Minibinder variants against a bacterial HIT family hydrolase

The site on this bacterial protein, a member of the diadenosine tetraphosphate (Ap4A) hydrolase and HIT hydrolase family, mixes nonpolar and aromatic side chains with charged ones across several helices and loops. A binder has to displace water from that uneven surface while making up for the hydration that the polar groups lose. All structures and binding effects described here were computed, and none was measured.

Target sequence: MSILSPAWSLHPQLAKDTIDIGDLPLSRVLVIKDANYPWLLLVPRRPEVADIIDLDEVALAQLTTEIARVGRALKEVTRCDKLNVAALGNVVPQLHVHVIARRKTDAAWPRPVWGHVPPLDHDPTEVDAFIKALRRRIWLASD

Starting minibinder, 74 residues: MTHEEYVELNREENLAGLKRVAKSPGRWGAAFDEKYGIDIFVQRTPDKDGKRIVRLTAFNDKGSAEMTIPLPFN

Predicted complex (target, then binder):
């Protein structure tokens, strides 16, 4: 047995609620299984991190850069009216940052997305195309 | 081919996608046309004049074009 494996792992509830779309240098990027909103998570791959202040300055700066990169891609794909960026964590304490494309016509506007409508299943073909569009902009785009 | 020409060339397929999204609140759609390297995203949105519409955007890093329909009336 390797004792070198107290590695980071994604919280089981987050894994259940999301589709993994890839890793940036710090964060795993995920899509929430709710078709009401184009809704991403970034989860820094650091053990025992609950709040952003648990990250050292280098990791915190990297997280901020990654939020901006993911947010730019999400806005380009969706042409949303507003991005919402939040870290809550009252139920799942593992640090995860929400990046949500908001429209004035979405189900919860102008309120935060939590608690307004039941989750809506994604169409598999559409969510796959959405993920690929994001991946092309997050990982394959050239600056 | 311009993005506007692409949208017109694919009018029937685009209209079908717009109508499907129009039927379901909160619904959006996505597709990718490998032949032209164009992403498609469809969702409800207000336009500049406050009308409720469904908008399809065909886009890549070279540009974009749109096609819209109004949401159904009661």
């Amino acid at each position: 047995m390797s004792i070198l494996s107290p590695a980071w792992s994604l919280h089981p509830q987050l894994a259940k609620d999301t589709i993994d779309i890839g890793d940036l240098p710090l964060s795993r990027v995920l899509v929430i299984k709710d078709a009401n909103y184009p809704w991403l998570l970034l989860v820094p791959r650091r053990p025992e991190v609950a709040d952003i202040i648990d990250l050292d300055e280098v990791a915190l700066a990297q997280l901020t850069t990654e939020i901006a990169r993911v947010g730019r891609a999400l806005k380009e794909v969706t042409r949303c009216d507003k991005l919402n960026v939040a870290a809550l964590g009252n139920v799942v304490p593992q640090l995860h940052v929400h990046v949500i494309a908001r429209r004035k016509t979405d189900a919860a506007w102008p309120r935060p997305v939590w608690g307004h409508v039941p989750p809506l299943d994604h169409d598999p073909t559409e969510v796959d195309a959405f993920i690929k569009a994001l991946r092309r902009r997050i990982w394959l785009a050239s600056d | 081919m311009t993005h506007e020409e692409y949208v017109e060339l694919n009018r029937e397929e685009n209209l079908a996608g717009l109508k499907r999204v129009a039927k379901s609140p909160g619904r959006w759609g996505a597709a990718f046309d490998e032949k032209y390297g164009i992403d498609i995203f469809v969702q409800r949105t207000p336009d500049k004049d406050g009308k409720r519409i469904v908008r399809l955007t065909a886009f890549n890093d070279k540009g974009s074009a749109e096609m819209t329909i109004p949401l159904p009336f009661n």

Every mutation was in the binder. Each mutant was built on the current lead and compared with it, and the lead changed only where stated. The starting design, the first lead, could not be placed reliably on the target.

F32D put an acid in place of a phenylalanine on strand 1, whose contacts were unknown. Predicted binding was weaker. The mutant had no dependable placement either, so no contacts could explain the result.

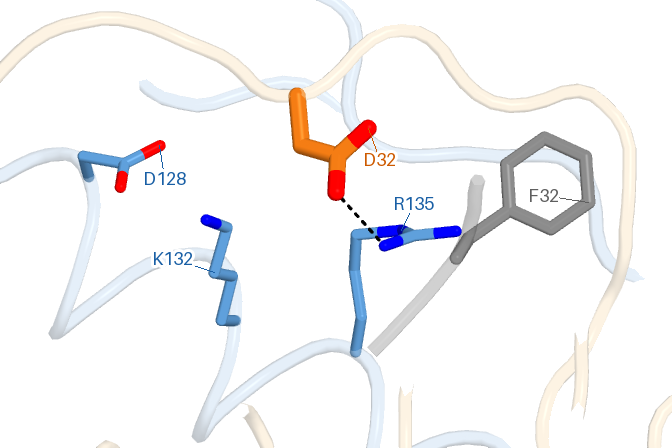
F32D near target D128, K132 and R135, with the previous binder overlaid on the mutant's pose, the old side chain gray, the new one orange and target residues blue. Throughout, dashed lines are the polar contacts of just the one model drawn; a bond that most other predictions lack is treated as absent in the text.

F41Y and R44N changed two strand 2 residues, again with no known partners. The pair was predicted to diminish binding. The binding mode remained uncertain, and the effect of the added hydroxyl could not be separated from that of the lost charge.

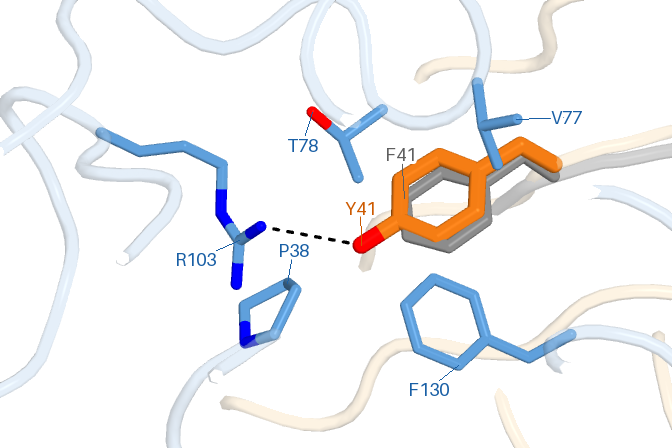
F41Y with target P38, V77, T78, R103 and F130.

F32Y added a hydroxyl to the strand 1 phenylalanine, whose surroundings were still undefined. This mutant was more likely to bind, by the model, and became the current lead. A well-defined complex emerged, with Y32 against target R136. An aromatic ring can lie along an arginine, and tyrosine's polar tip may suit that charged neighborhood better than plain phenylalanine. Aspartate had offered polarity without the ring.

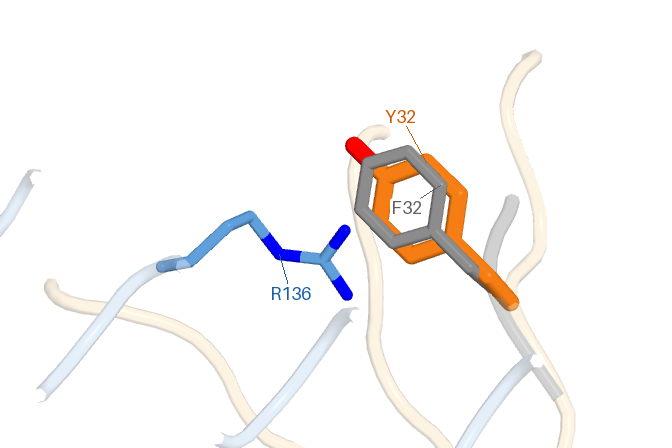
F32Y beside target R136.

A31Y and Q43A were made together. On strand 1, A31 had grazed target A129, while Q43 on strand 2 had leaned on target R103 and hydrogen-bonded to it. Predicted binding was about the same, and neither mutation was kept. Y31 met target E126 with a hydrogen bond, and A43 still touched R103 but without one. Binder R27 also reached target A107, and binder T45 hydrogen-bonded to target T105. Gains and losses may have canceled.

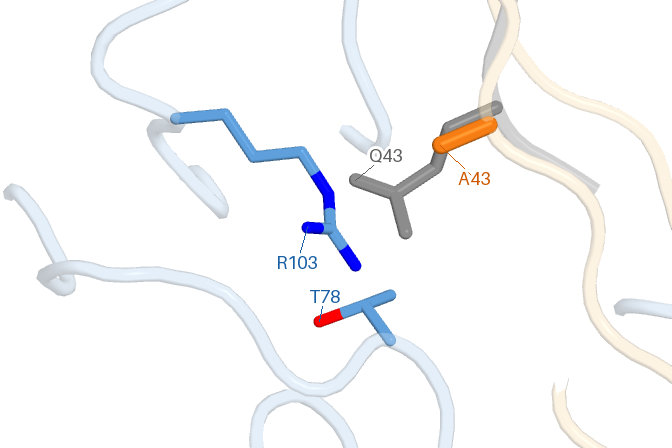
Q43A with target T78 and R103.

D39W replaced the strand 2 aspartate that formed salt bridges with target R136 and R137. It was predicted to destabilize the complex severely. The binder no longer had a reliable position, probably because a bulky, neutral indole could not balance two neighboring positive charges as the carboxylate had.

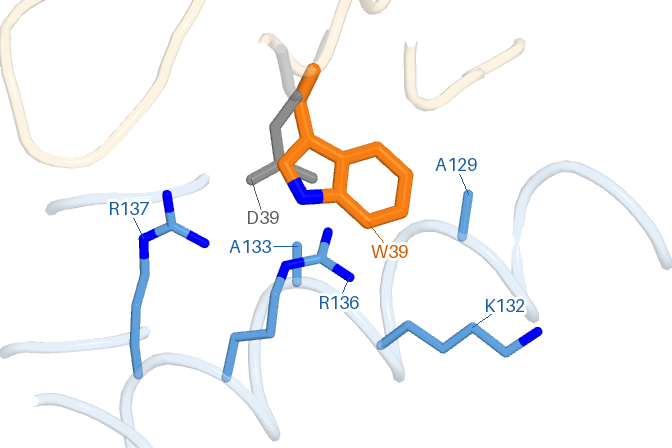
D39W overlaid on the lead's pose, with target A129, K132, A133, R136 and R137.

S64E altered a strand 4 serine that hydrogen-bonded to target R79. The mutant was expected to bind about as well as the current lead, which stayed in place. E64 made a salt bridge with the same arginine, but the cost of desolvating and ordering a longer, charged side chain may have consumed any gain.

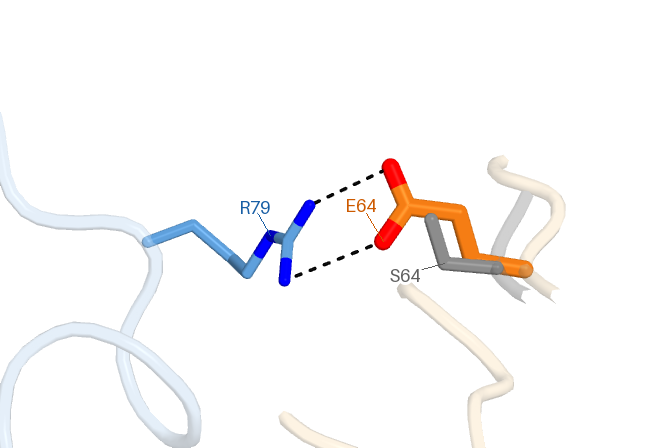
S64E beside target R79.

R27K and F41R changed a loop and strand 2. R27 had touched target N36 and shared a main-chain hydrogen bond with target A35, and F41 had rested on target V77, T78 and F130. By the model, this mutant was far less likely to bind. No clear arrangement emerged. A charge driven into a largely nonpolar patch seemed a likelier cause than the conservative lysine substitution, though neither was tested alone.

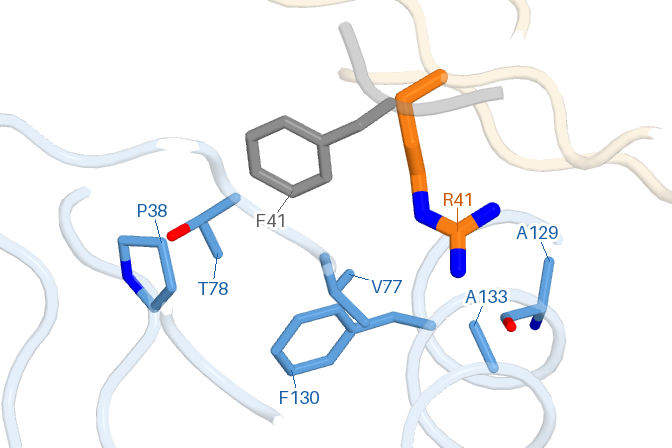
F41R overlaid on the lead's pose, with target P38, V77, T78, A129, F130 and A133.

W28D exchanged a strand 1 tryptophan that sat among target A35, Y37, P38, H122 and F130 and hydrogen-bonded to the backbone of A35 and Y37. Predicted binding was much weaker, and the mutant's position was uncertain. A small, charged aspartate presumably could neither fill the indole's space nor suit its nonpolar neighbors.

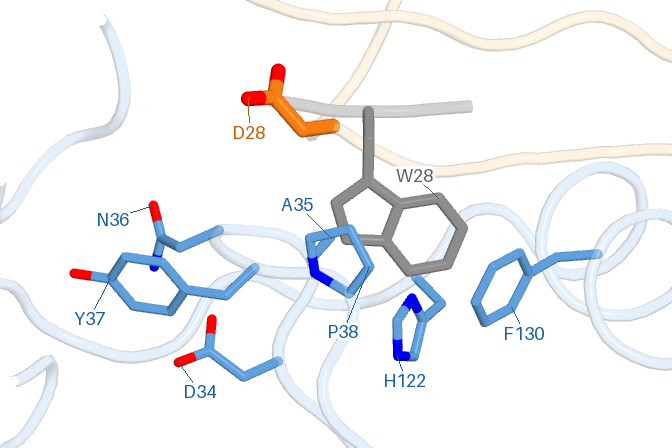
W28D overlaid on the lead's pose, with target D34, A35, N36, Y37, P38, H122 and F130.

D39V and F41L put aliphatic side chains on strand 2, where D39 had paired with target R136 and R137 and F41 had covered target V77, T78 and F130. Together they were predicted to diminish binding sharply. New contacts could not be assigned. The missing charge, the missing ring or both could have been responsible.

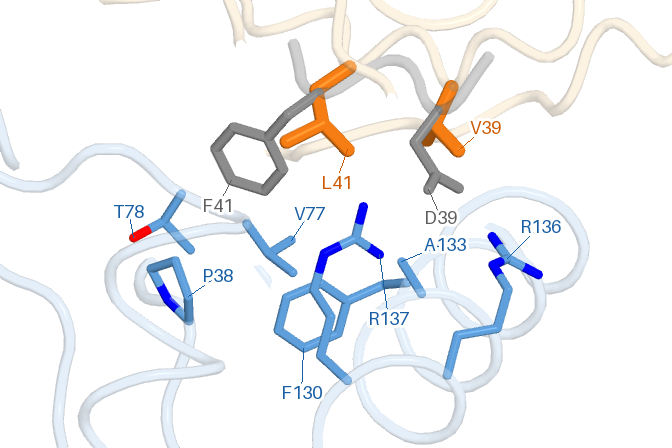
F41L and D39V overlaid on the lead's pose, with target residues including V77, T78, F130, R136 and R137.

F59W enlarged a strand 3 ring that lay against target V77 and R137. The mutant was expected to be a far weaker binder. It had no trustworthy placement, perhaps because the space that accepted a phenyl ring was too tight for an indole.

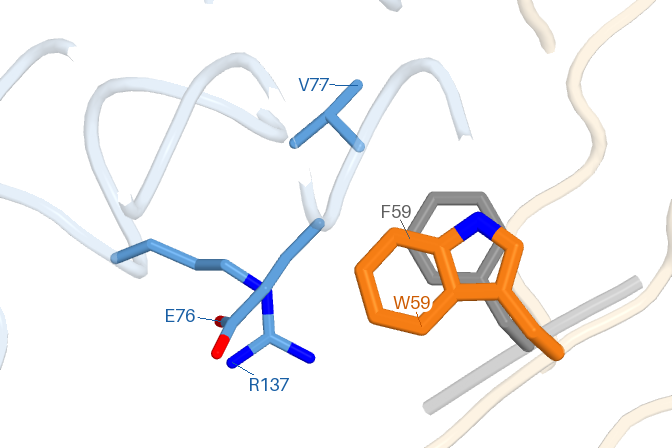
F59W with target E76, V77 and R137.

F41I changed only the phenylalanine over target V77, T78 and F130. The mutation was predicted to destabilize the complex greatly, and the binding mode became unclear. Since isoleucine is also hydrophobic, this patch probably depended on the reach and flat shape of the ring.

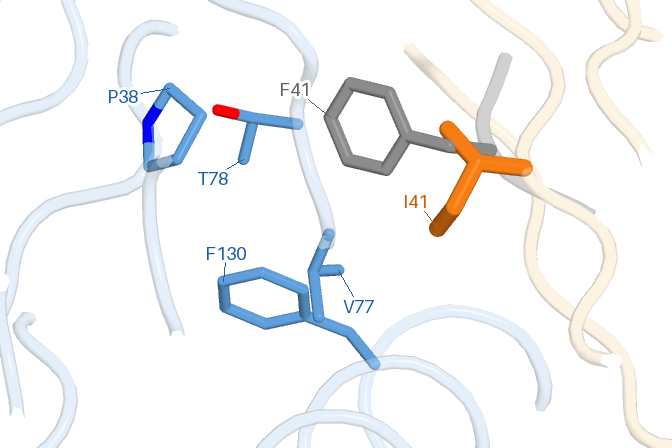
F41I with target P38, V77, T78 and F130.

R20K and G26R came as a pair. R20 on helix 1 had no persistent target contact, and G26 in the loop only brushed target A35 and L120. Predicted binding was much stronger, and both mutations entered the current lead. R26 lay along target A35, L120 and D123 and hydrogen-bonded to the backbone of target D121. Binder R27 gained contact with target A107, while binder W28 lost its hydrogen bond to target Y37. K20 still had no lasting partner, so the contacts suggested that the arginine helped by extending the interface, but no mutant isolated it.

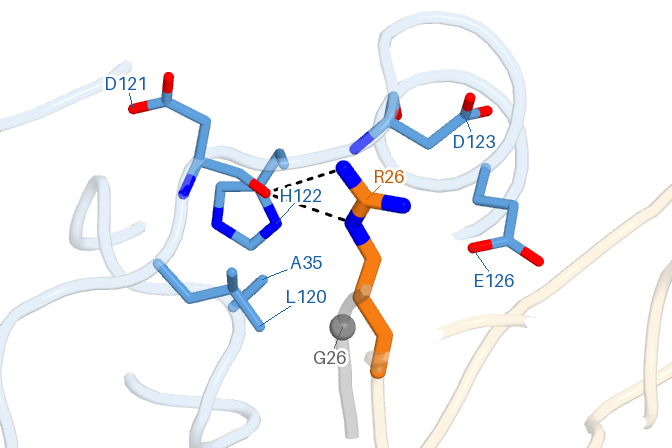
G26R with target A35, L120, D121, H122, D123 and E126.

R26K and G29N replaced that arginine, with its contacts to target A35, L120, D121 and D123, and a strand 1 glycine that skimmed target E126. The mutant was far less likely to bind, by the model, and could not be positioned reliably. Lysine may have failed to reproduce the arginine's contacts, or asparagine may have crowded a close approach to the target.

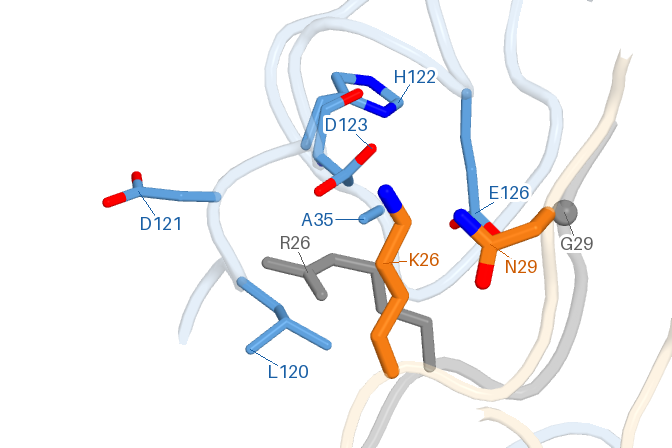
R26K and G29N overlaid on the lead's pose, with target A35, L120, D121, H122, D123 and E126.

A30G and D39G introduced glycines on strands 1 and 2. A30 had nestled against target A129 and F130, and D39 had touched target A133 while bridging R136 and R137. Predicted binding was far weaker, with no well-defined complex. Besides removing those side-chain contacts, the glycines may have loosened the sheet, and their separate effects were unknown.

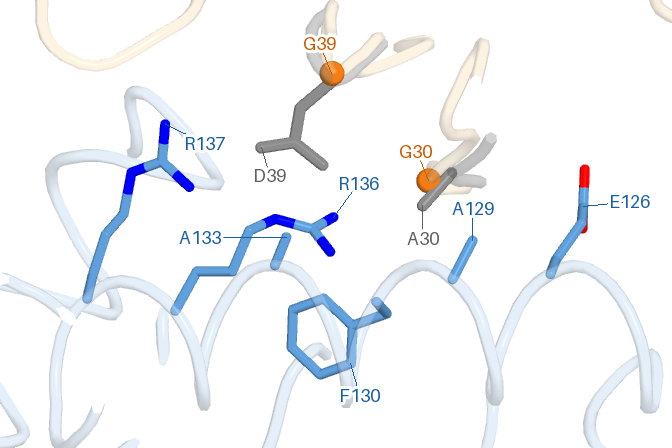
A30G and D39G overlaid on the lead's pose, with target E126, A129, F130, A133, R136 and R137.

G29A added a methyl group to the glycine in light contact with target E126. It was predicted to diminish binding. A29 pressed against E126, whose salt bridge switched from binder R44 to binder K20. Binder P25 also reached target L120, and binder Q43 hydrogen-bonded to the backbone of target T78. These contacts did not readily explain the decline, although both substitutions tried here were consistent with little room for a side chain.

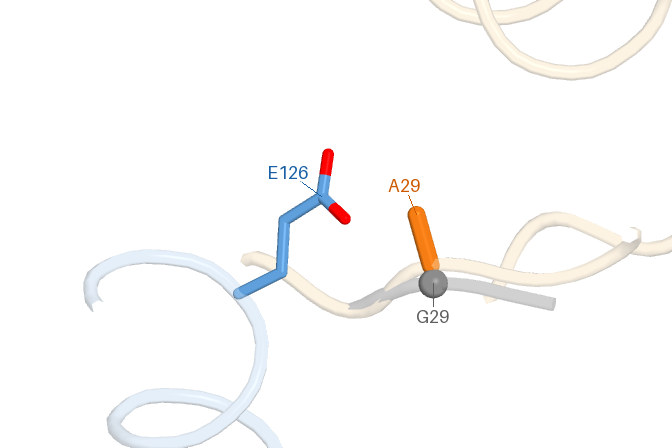
G29A beside target E126.

F59W was tried again, now in the lead carrying K20 and R26, where F59 still met target V77 and R137. The mutant was expected to be a much weaker binder. W59 kept the contact with R137 but lost V77, and binder R27 parted from target A107. The larger ring apparently could not settle against the valine.

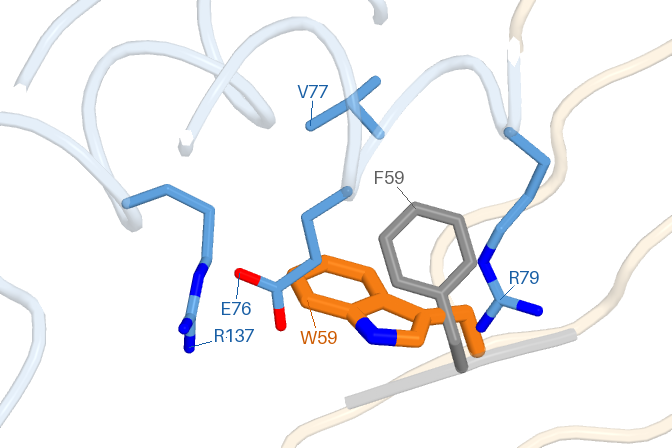
F59W with target E76, V77, R79 and R137.

P46L replaced a strand 2 proline that had no regular partner on the target. The mutation was predicted to boost binding and was carried forward. L46 lay against target K104 and T105. Hydrogen bonds formed between the binder's R44 backbone and target T105, and between binder Q43 and the backbone of target T78. Q43 gave up its hydrogen bond to target R103, binder R27 left target A107, and binder K20 replaced R44 in the salt bridge to target E126. Leucine likely helped by adding contact surface and freeing the strand from proline's backbone constraints.

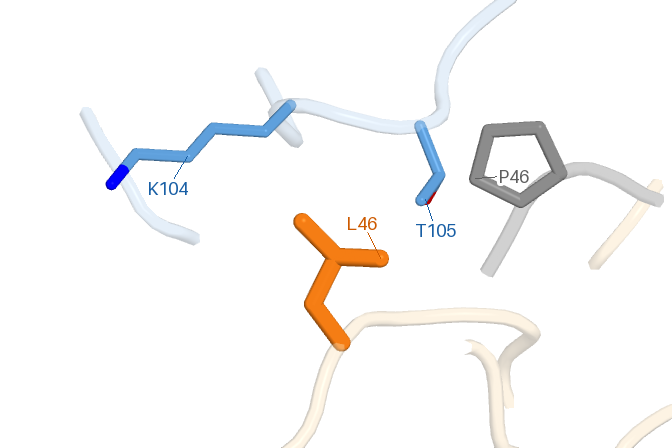
P46L near target K104 and T105, with the previous binder overlaid on the mutant's pose.

R27P changed the loop arginine, which by then hydrogen-bonded to the backbone of target T105. It was predicted to stabilize the complex, and the mutant became the current lead. P27 lacked that bond and rested on target N36. Proline may have held the loop in a useful shape between binder R26 and W28, lowering the cost of ordering it.

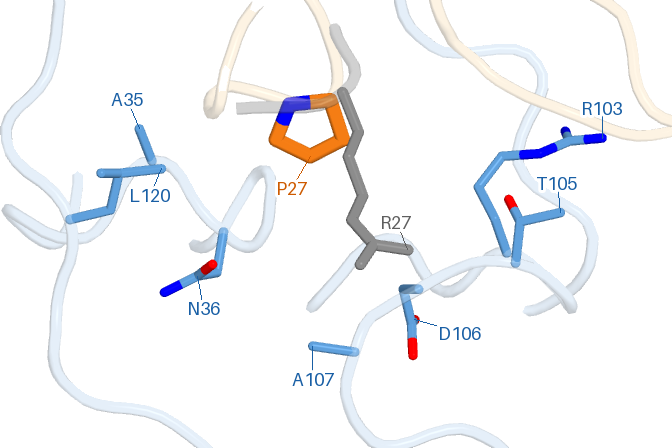
R27P with target A35, N36, R103, T105, D106, A107 and L120.

T45A shortened a strand 2 threonine that hydrogen-bonded to target R103. Predicted binding was essentially unchanged, and threonine was retained. A45 made only glancing contact with target R103 and T105, so the hydrogen bond had probably contributed little, perhaps because water could substitute for it.

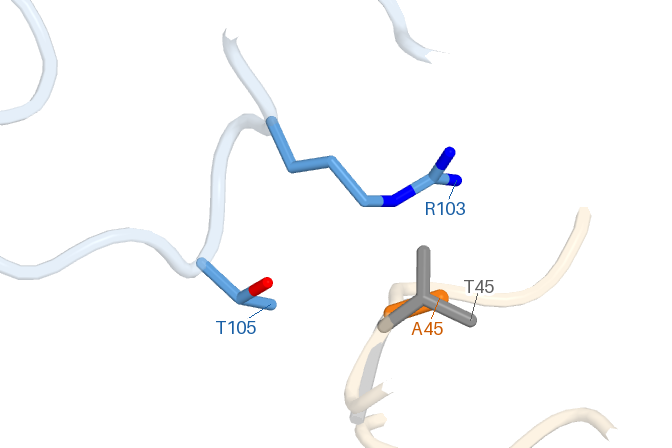
T45A with target R103 and T105.

The best design carried R20K, G26R, R27P, F32Y and P46L. Its interface was modeled with confidence, and it was expected to be a far stronger binder than the start.

Final sequence: MTHEEYVELNREENLAGLKKVAKSPRPWGAAYDEKYGIDIFVQRTLDKDGKRIVRLTAFNDKGSAEMTIPLPFN

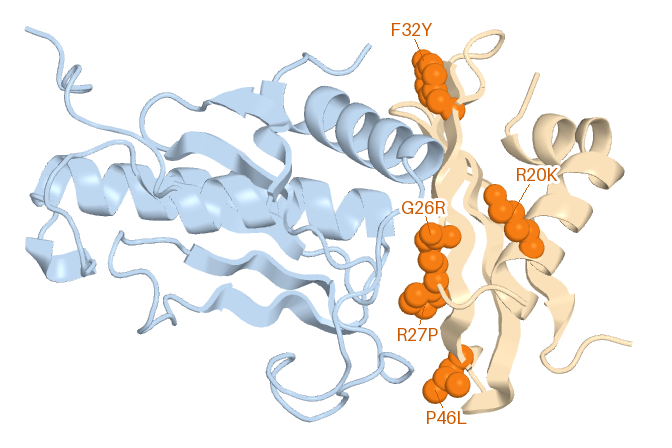
The whole final complex, with the target pale blue, the binder pale orange and the side chains that differ from the start shown as orange spheres.

The predictions favored a closely fitted nonpolar center: binder W28 among target Y37, P38, H122 and F130, binder F41 over target V77, T78 and F130, and binder F59 against target V77 and R137. Beside these they favored small residues, glycine at binder position 29 and, less certainly, alanine at 30. Target R136 and R137 were best served by an acid at binder position 39, with tyrosine at 32 alongside R136. Toward the edges, the preferred binder residues were proline at 27, leucine at 46 and arginine at 26, the last tested only with other mutations. Polar contacts from binder positions 45 and 64, and possibly 43, seemed more interchangeable.

The changes to avoid, by these predictions, were an acid at binder position 28 or 32, loss of the charge at 39, added bulk at 29 or 59, and replacement of the phenyl ring at 41, even by another hydrophobic group.